# Fitting a Minibinder to a Longin Domain

How does a small protein grip a surface that mixes an exposed strand, oily side chains and charges? Backbone groups need hydrogen-bond partners, nonpolar groups favor burial, and charges give up water only at a cost. That is the problem posed by our target, a Longin domain-containing protein from Pentapetalae.

The target sequence: MVKVTIVGRVSDGLPLAQGLRYMNEENGYLSCYRQQAEFILQEFSRGALTASKMTIHIDNFCFNYLVENGVVFIVLCEFTYPRKLAFHYLQDIQKEFEKFDKTLIGKITRPYSFVKFGNSLEPLVCYNDIIVKHLVLMFAK

The starting binder, 65 residues long: MEKEKSKRFIVLVKSKGMKKFKRIIFTYDYDDDDDEDEVIEKFRNEVINFIKRLFGAIKVELIEE

Backbone model:
Amino acid sequence: MVKVTIVGRVSDGLPLAQGLRYMNEENGYLSCYRQQAEFILQEFSRGALTASKMTIHIDNFCFNYLVENGVVFIVLCEFTYPRKLAFHYLQDIQKEFEKFDKTLIGKITRPYSFVKFGNSLEPLVCYNDIIVKHLVLMFAK
Amino acid sequence: MEKEKSKRFIVLVKSKGMKKFKRIIFTYDYDDDDDEDEVIEKFRNEVINFIKRLFGAIKVELIEE
Repeated sequence: MVKVTIVGRVSDGLPLAQGLRYMNEENGYLSCYRQQAEFILQEFSRGALTASKMTIHIDNFCFNYLVENGVVFIVLCEFTYPRKLAFHYLQDIQKEFEKFDKTLIGKITRPYSFVKFGNSLEPLVCYNDIIVKHLVLMFAK
Repeated sequence: MEKEKSKRFIVLVKSKGMKKFKRIIFTYDYDDDDDEDEVIEKFRNEVINFIKRLFGAIKVELIEE
């Protein structure tokens, strides 16, 4: 299951948007993993990470990220979430993000203030979760 | 060419107050036309330094798979 989705700008590491379905679930240990995703953004802004595609498996969760055109797309999911589906989801998010005006995105200065894009993430998360639930049911005893 | 190839690094990390090493696995993809040895060397140092900063680690061991 997808737990957290974050989209951030490489140049300064600013988080631009997150998935709406998980914004109010930040209480508890998921806020720790969101902070780690924000750390990944800062590492890109420092030039300390250069890989454009990577999976980082920590505990029972995986961070999957994709970097394109100065933007980082990060998803935190359970480690059992199929890696190919996670990156398919990130590619879909990237395609939706490219529909927005880049000059307006560049003017964003407050964290998580690109709410219009955050609202567009919900259909993509739902579609991928349905696919994963079907795959999980296929492997159930 | 064919498909993307992937490489895994197993990183064992220990920070102050920890009794056991924590295991973290990095998986990254590279194209068939990339020089594998150059890619591995570049990311080895990045991964080690990233983990040191993230966890404040005093000891980091990298195991290539």

None of these binders has been made or tested; all structures and binding effects are predictions. The binder lays its second strand along a target strand, with its helix alongside. Each trial mutates the current lead, meaning the best binder so far.

## D29->V

True or false: the D29->V variant and the starting design bind about equally? True, by prediction. Aspartate forms salt bridges with target K53 and R83. Valine loses them but makes a backbone hydrogen bond with K53, while binder Y28 reaches target A51. The gains may offset the losses, and the starting design remains the current lead.

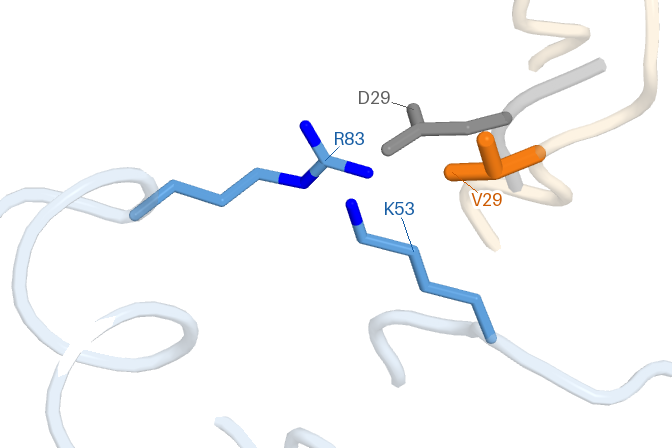
D29->V beside target K53 and R83, with the old side chain gray, the new one orange and target residues blue. The close-ups each come from a single predicted structure, whose polar contacts are dashed; the description keeps to bonds found in a majority of the models.

## S6->E

Does S6->E disrupt association with the target? No, predicted association is unaffected. Serine, on the first strand, has no lasting target contact. Glutamate pairs with target R83, while binder K42 loses its hydrogen bond to target T50. An added salt bridge need not bring a net gain, and serine stays.

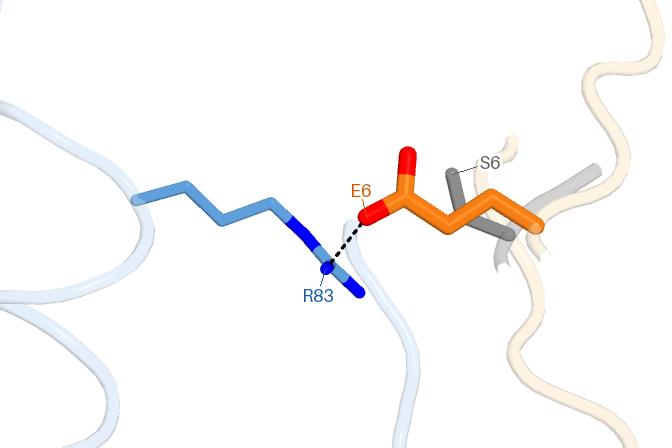
S6->E with target R83.

## D29->R

Is the D29->R variant predicted to bind more strongly? No, it appears comparable. Arginine gives up aspartate's salt bridges and sits near the like charge of target R83. In apparent compensation, it hydrogen-bonds to target T55 and the K53 backbone and touches target F87, while binder Y28 meets target A51. The mutation is set aside.

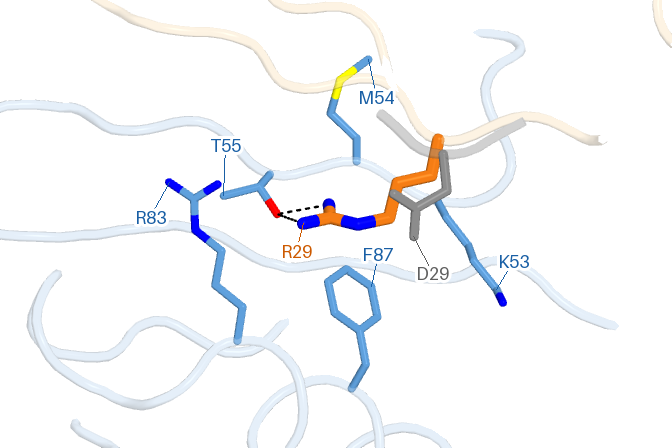
D29->R among target K53, T55, R83 and F87.

## R53->I

Suppose we introduce R53->I: what happens to binding? It would probably weaken. This helix arginine rests against target F39 and forms a salt bridge with target E43. Isoleucine keeps only the F39 contact, and although binder F43 now reaches target M54, the lost charge pair likely matters more. Arginine stays.

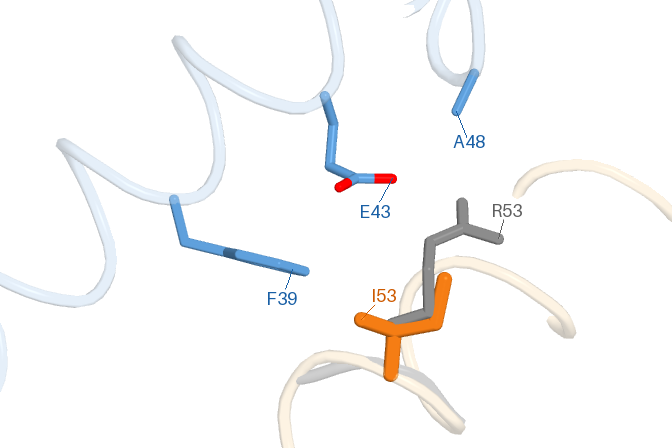
R53->I near target F39 and E43.

## F50->H

The F50->H variant binds about as well as the current lead: true or false? False; it is predicted to bind worse. Phenylalanine nestles among target F39, I40, E43, L49 and I56. Histidine hydrogen-bonds to E43 and still touches L49, but loses the rest. A polar ring seems ill suited to this largely oily patch, so we keep phenylalanine.

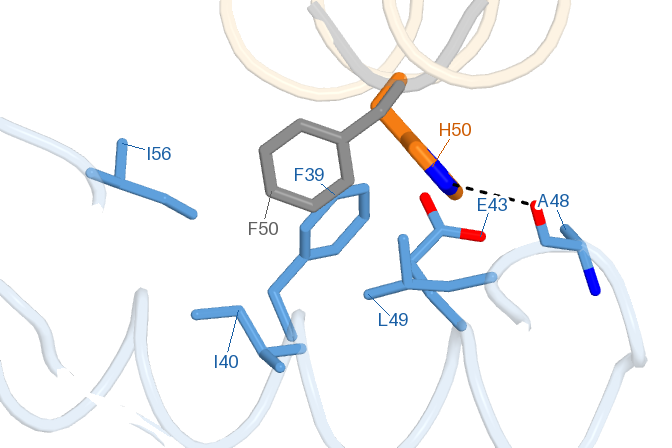
F50->H among target F39, I40, E43, L49 and I56.

## Y28->I

Does Y28->I disrupt association? No, it is predicted to promote it. Both side chains lie against target M54, but with isoleucine, neighboring binder D29 gains a backbone hydrogen bond to target K53. Beta-branched residues favor strands, so isoleucine may help the pairing extend. This variant becomes the current lead.

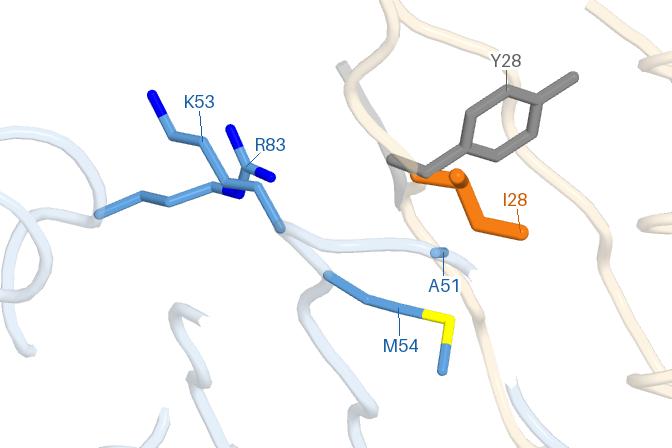
Y28->I beside target A51, K53 and M54.

## K42->I + R53->F

Is K42->I + R53->F predicted to strengthen binding? No, binding appears far weaker. Isoleucine only grazes target T50, to which lysine hydrogen-bonds, and phenylalanine keeps target F39 but loses the E43 salt bridge. Binder F43 also parts from target A51, and binder F50 from target I56. Losing both polar links may unsettle the helix, though we cannot divide the blame. Neither mutation is kept.

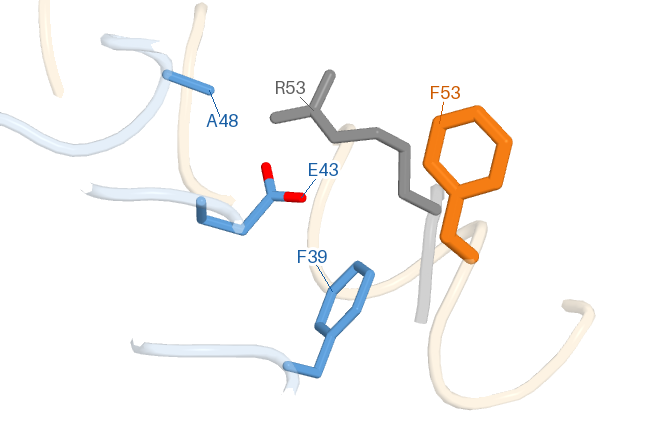
R53->F near target F39, E43 and A48.

## I25->L

What would I25->L do to binding? Probably very little. Either residue pairs with target H57 through the backbone, a bond that needs no particular side chain. Isoleucine stays.

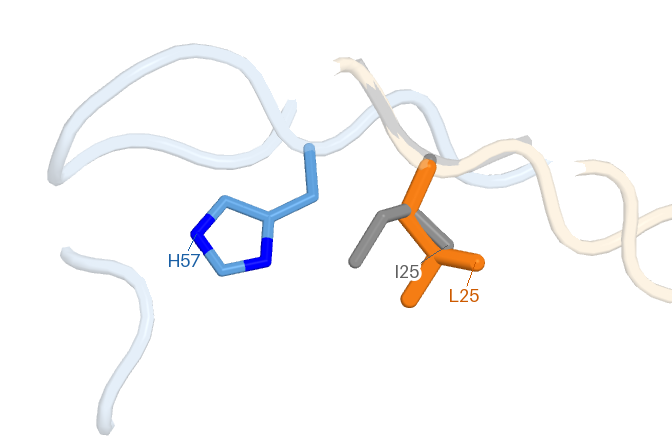
I25->L beside target H57.

## F26->L + D29->V

True or false: F26->L + D29->V leaves binding about the same? False; predicted binding improves. Leucine retains phenylalanine's contacts with target M54 and I56. Valine keeps the backbone bond to target K53 but drops the salt bridge to target R83. Elsewhere, binder I28 meets target A51, binder E46 hydrogen-bonds to that alanine's backbone, and binder L54 reaches target Q36. Binder T27 leaves target R83, and binder K42 loses its hydrogen bond to target T50.

The interface may be settling into a closer fit. D29->V alone is neutral in the starting design, which hints at a role for leucine, but the background differs, so the credit stays with the pair. Both join the current lead.

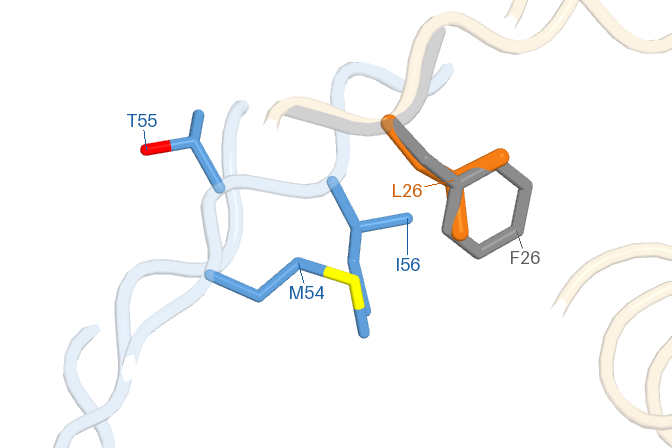
F26->L beside target M54, T55 and I56.

## E46->H

Does E46->H disrupt association? Yes, according to the prediction. Glutamate lies against target L49 and hydrogen-bonds to target T50 and the backbone of T50 and A51. Histidine merely leans on target A48. Nearby contacts shift, and binder R53 approaches the like charge of target R46. A carboxylate seems better suited to this loop's hydrogen-bond donors, and glutamate stays.

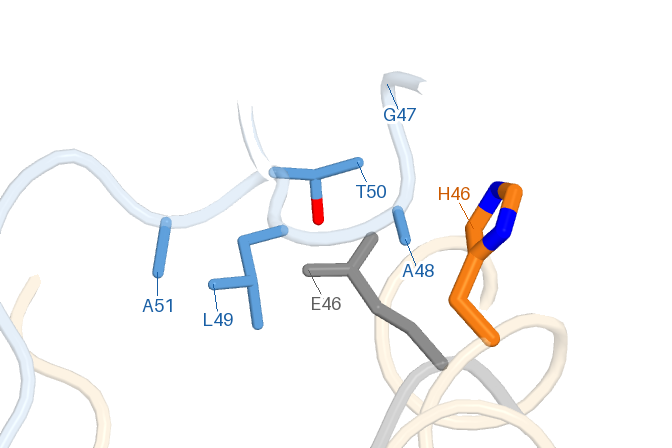
E46->H at the target loop from G47 to A51.

## T27->M + F50->V

Is the T27->M + F50->V variant predicted to bind more strongly? No, it appears to bind far more weakly. In the current lead, T27 pairs with the target T55 backbone and F50 fills the oily patch. The variant cannot be placed reliably, so we have no new contacts to read. Valine may be too short for the patch, but methionine could contribute too. Both are dropped.

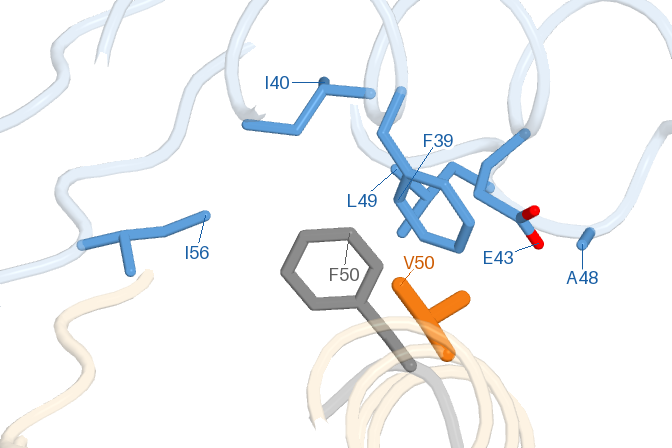
F50->V with target F39, I40, E43, L49 and I56.

## F50->L

Suppose we make F50->L: how does binding respond? It would probably change little. Leucine holds on to target F39, E43 and L49 but not I40 or I56, and binder E46 loses its bond to the target A51 backbone. A sizable hydrophobe apparently suffices without an aromatic ring. The current lead is unchanged.

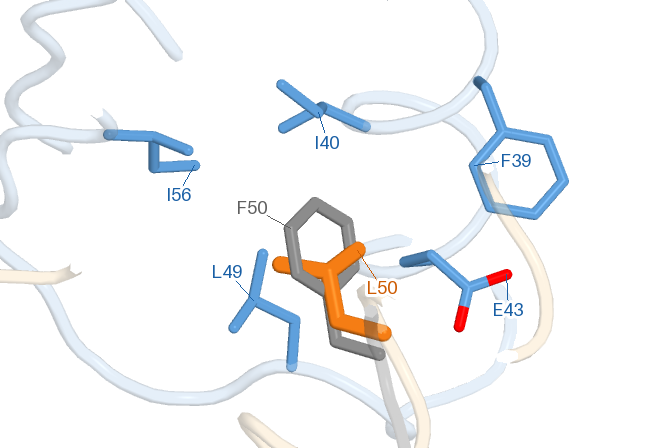
F50->L among target F39, I40, E43, L49 and I56.

## R23->P

The R23->P variant and the current lead bind about equally: true or false? True, as modelled. Proline often disturbs strands, but here both residues only brush target H57, so there seems little to lose at the interface. Arginine stays.

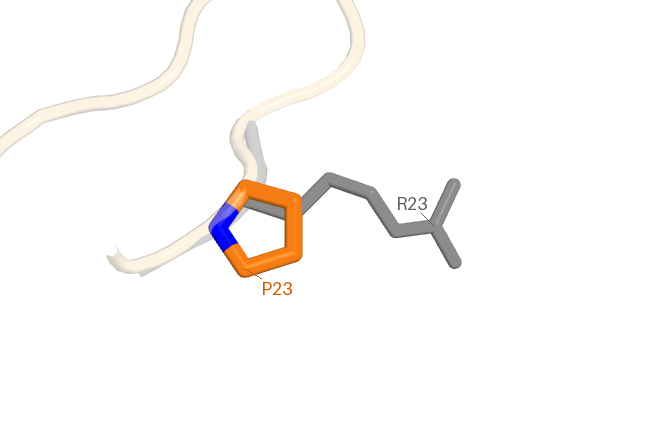
R23->P, with no target residue close enough to draw.

## E61->I

Does E61->I disrupt association? No, computed association is unaffected. Neither residue at this third-strand position keeps up any contact with the target, which likely explains the indifference. The mutation is not adopted.

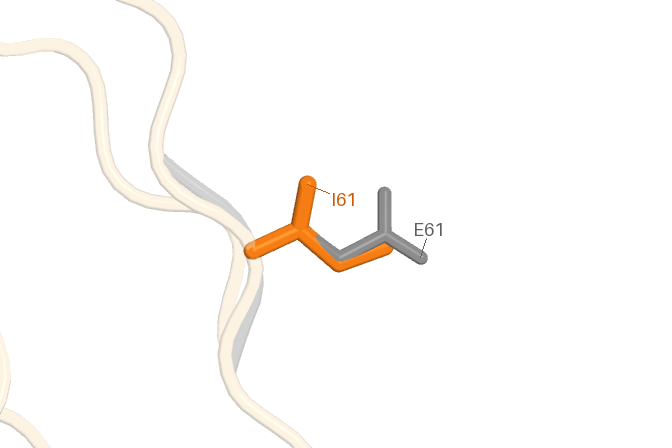
E61->I, with no target residue within drawing range.

## K22->F

Is K22->F predicted to tighten binding? No, binding appears weaker. Lysine forms a salt bridge with target D59, whereas phenylalanine finds no stable partner. The mutation seems to remove a useful charge pair for nothing in return, so lysine stays.

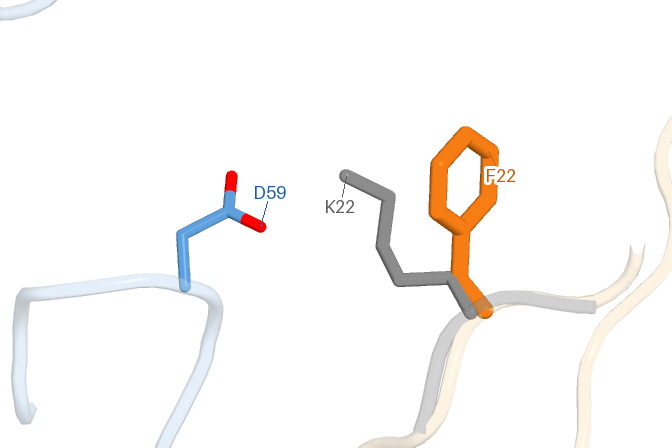
K22->F near target D59.

## T27->I

What would happen to binding with T27->I? It would likely improve. Isoleucine preserves the backbone hydrogen bond to target T55 and adds packing against target T55 and R83. It is beta-branched like threonine but larger and oilier, so it may better cover the carbon-rich parts of those polar residues. The current lead takes up this mutation.

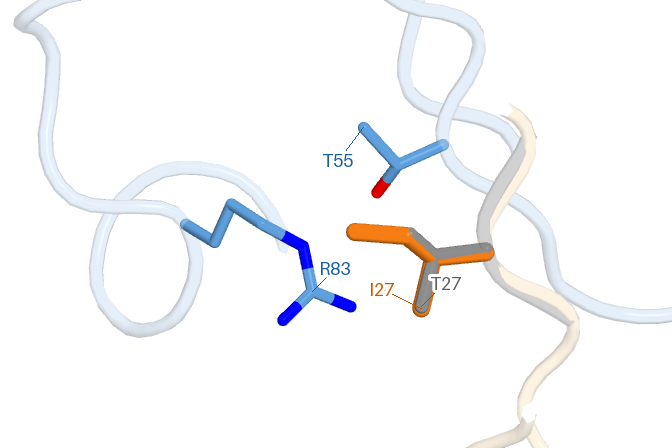
T27->I beside target T55 and R83.

## V29->G + R53->L

True or false: the V29->G + R53->L variant matches the current lead? False; it is predicted to bind far worse. Glycine keeps the backbone bond to target K53 but has no side chain to lay against it. Leucine touches target F39 but loses E43, while binder E46 gains contact with target A48. A floppier strand and the missing salt bridge may both contribute. Neither mutation is kept.

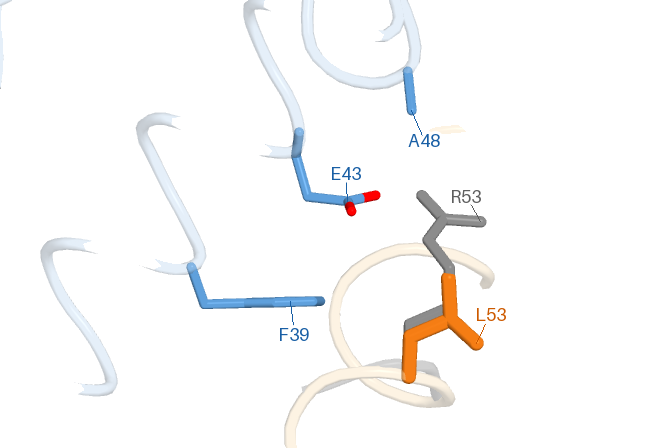
R53->L near target F39, E43 and A48.

## I24->V + V29->T

Does I24->V + V29->T disrupt association? No, it is predicted to be unaffected. Valine at 24 still meets target I58. Threonine at 29 preserves the contacts with target K53 and adds a hydrogen bond to target R83. Both exchanges conserve beta-branching, which may explain the tolerance. The current lead stands.

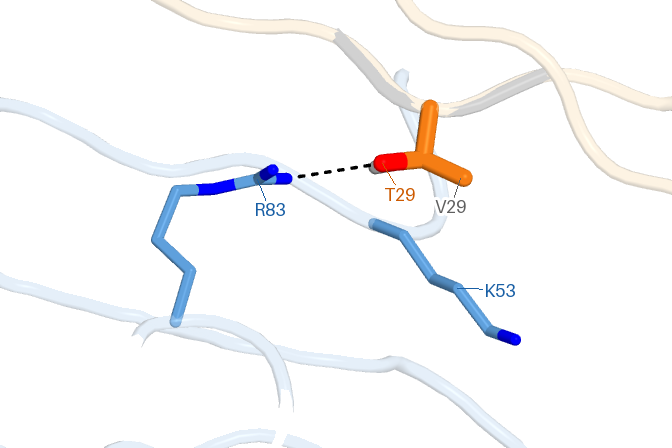
V29->T beside target K53 and R83.

## F26->L + T27->I + Y28->I + D29->V

Where does this leave us? The best design overall carries these four adjacent mutations on its second strand. It is predicted to bind far better than the starting design, with a confidently modelled interface.

Its sequence: MEKEKSKRFIVLVKSKGMKKFKRIILIIVYDDDDDEDEVIEKFRNEVINFIKRLFGAIKVELIEE

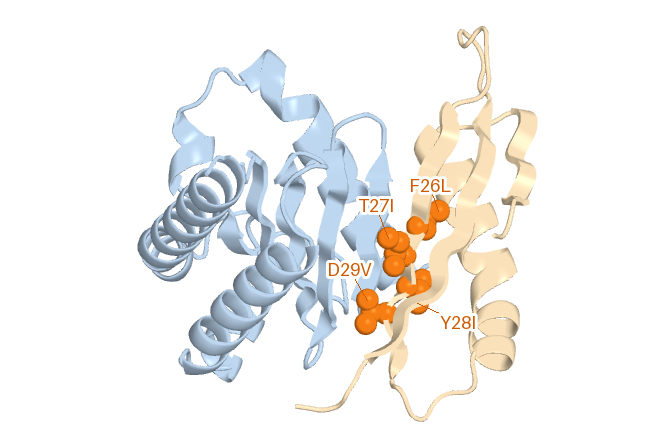
The final complex, with the target pale blue, the binder pale orange and side chains that differ from the start as orange spheres.

So what does this target want from a binder? The predictions favor a strand whose backbone, at positions 25, 27 and 29, pairs with target H57, T55 and K53. They favor aliphatic side chains along it: leucine at 26 against target M54 and I56, isoleucine at 27 against target T55 and R83, and isoleucine at 28 against target A51 and M54. Position 29 is more forgiving, with valine and threonine comparable.

On the binder's helix, they favor a large hydrophobe at 50, phenylalanine or leucine, facing the patch around target F39 and L49. They also favor keeping the charged anchors: binder E46 for the target loop at T50 and A51, binder R53 for target E43 and, back on the strand, binder K22 for target D59.

And what should we avoid? Predicted binding suffers when those anchors lose their charge or when histidine occupies position 50. Valine at 50 and glycine at 29 are suspect, though each appears only alongside another mutation. Extra polar bonds to target R83 bring no evident gain; the modelled improvements come from refining the paired strand while leaving the anchors in place.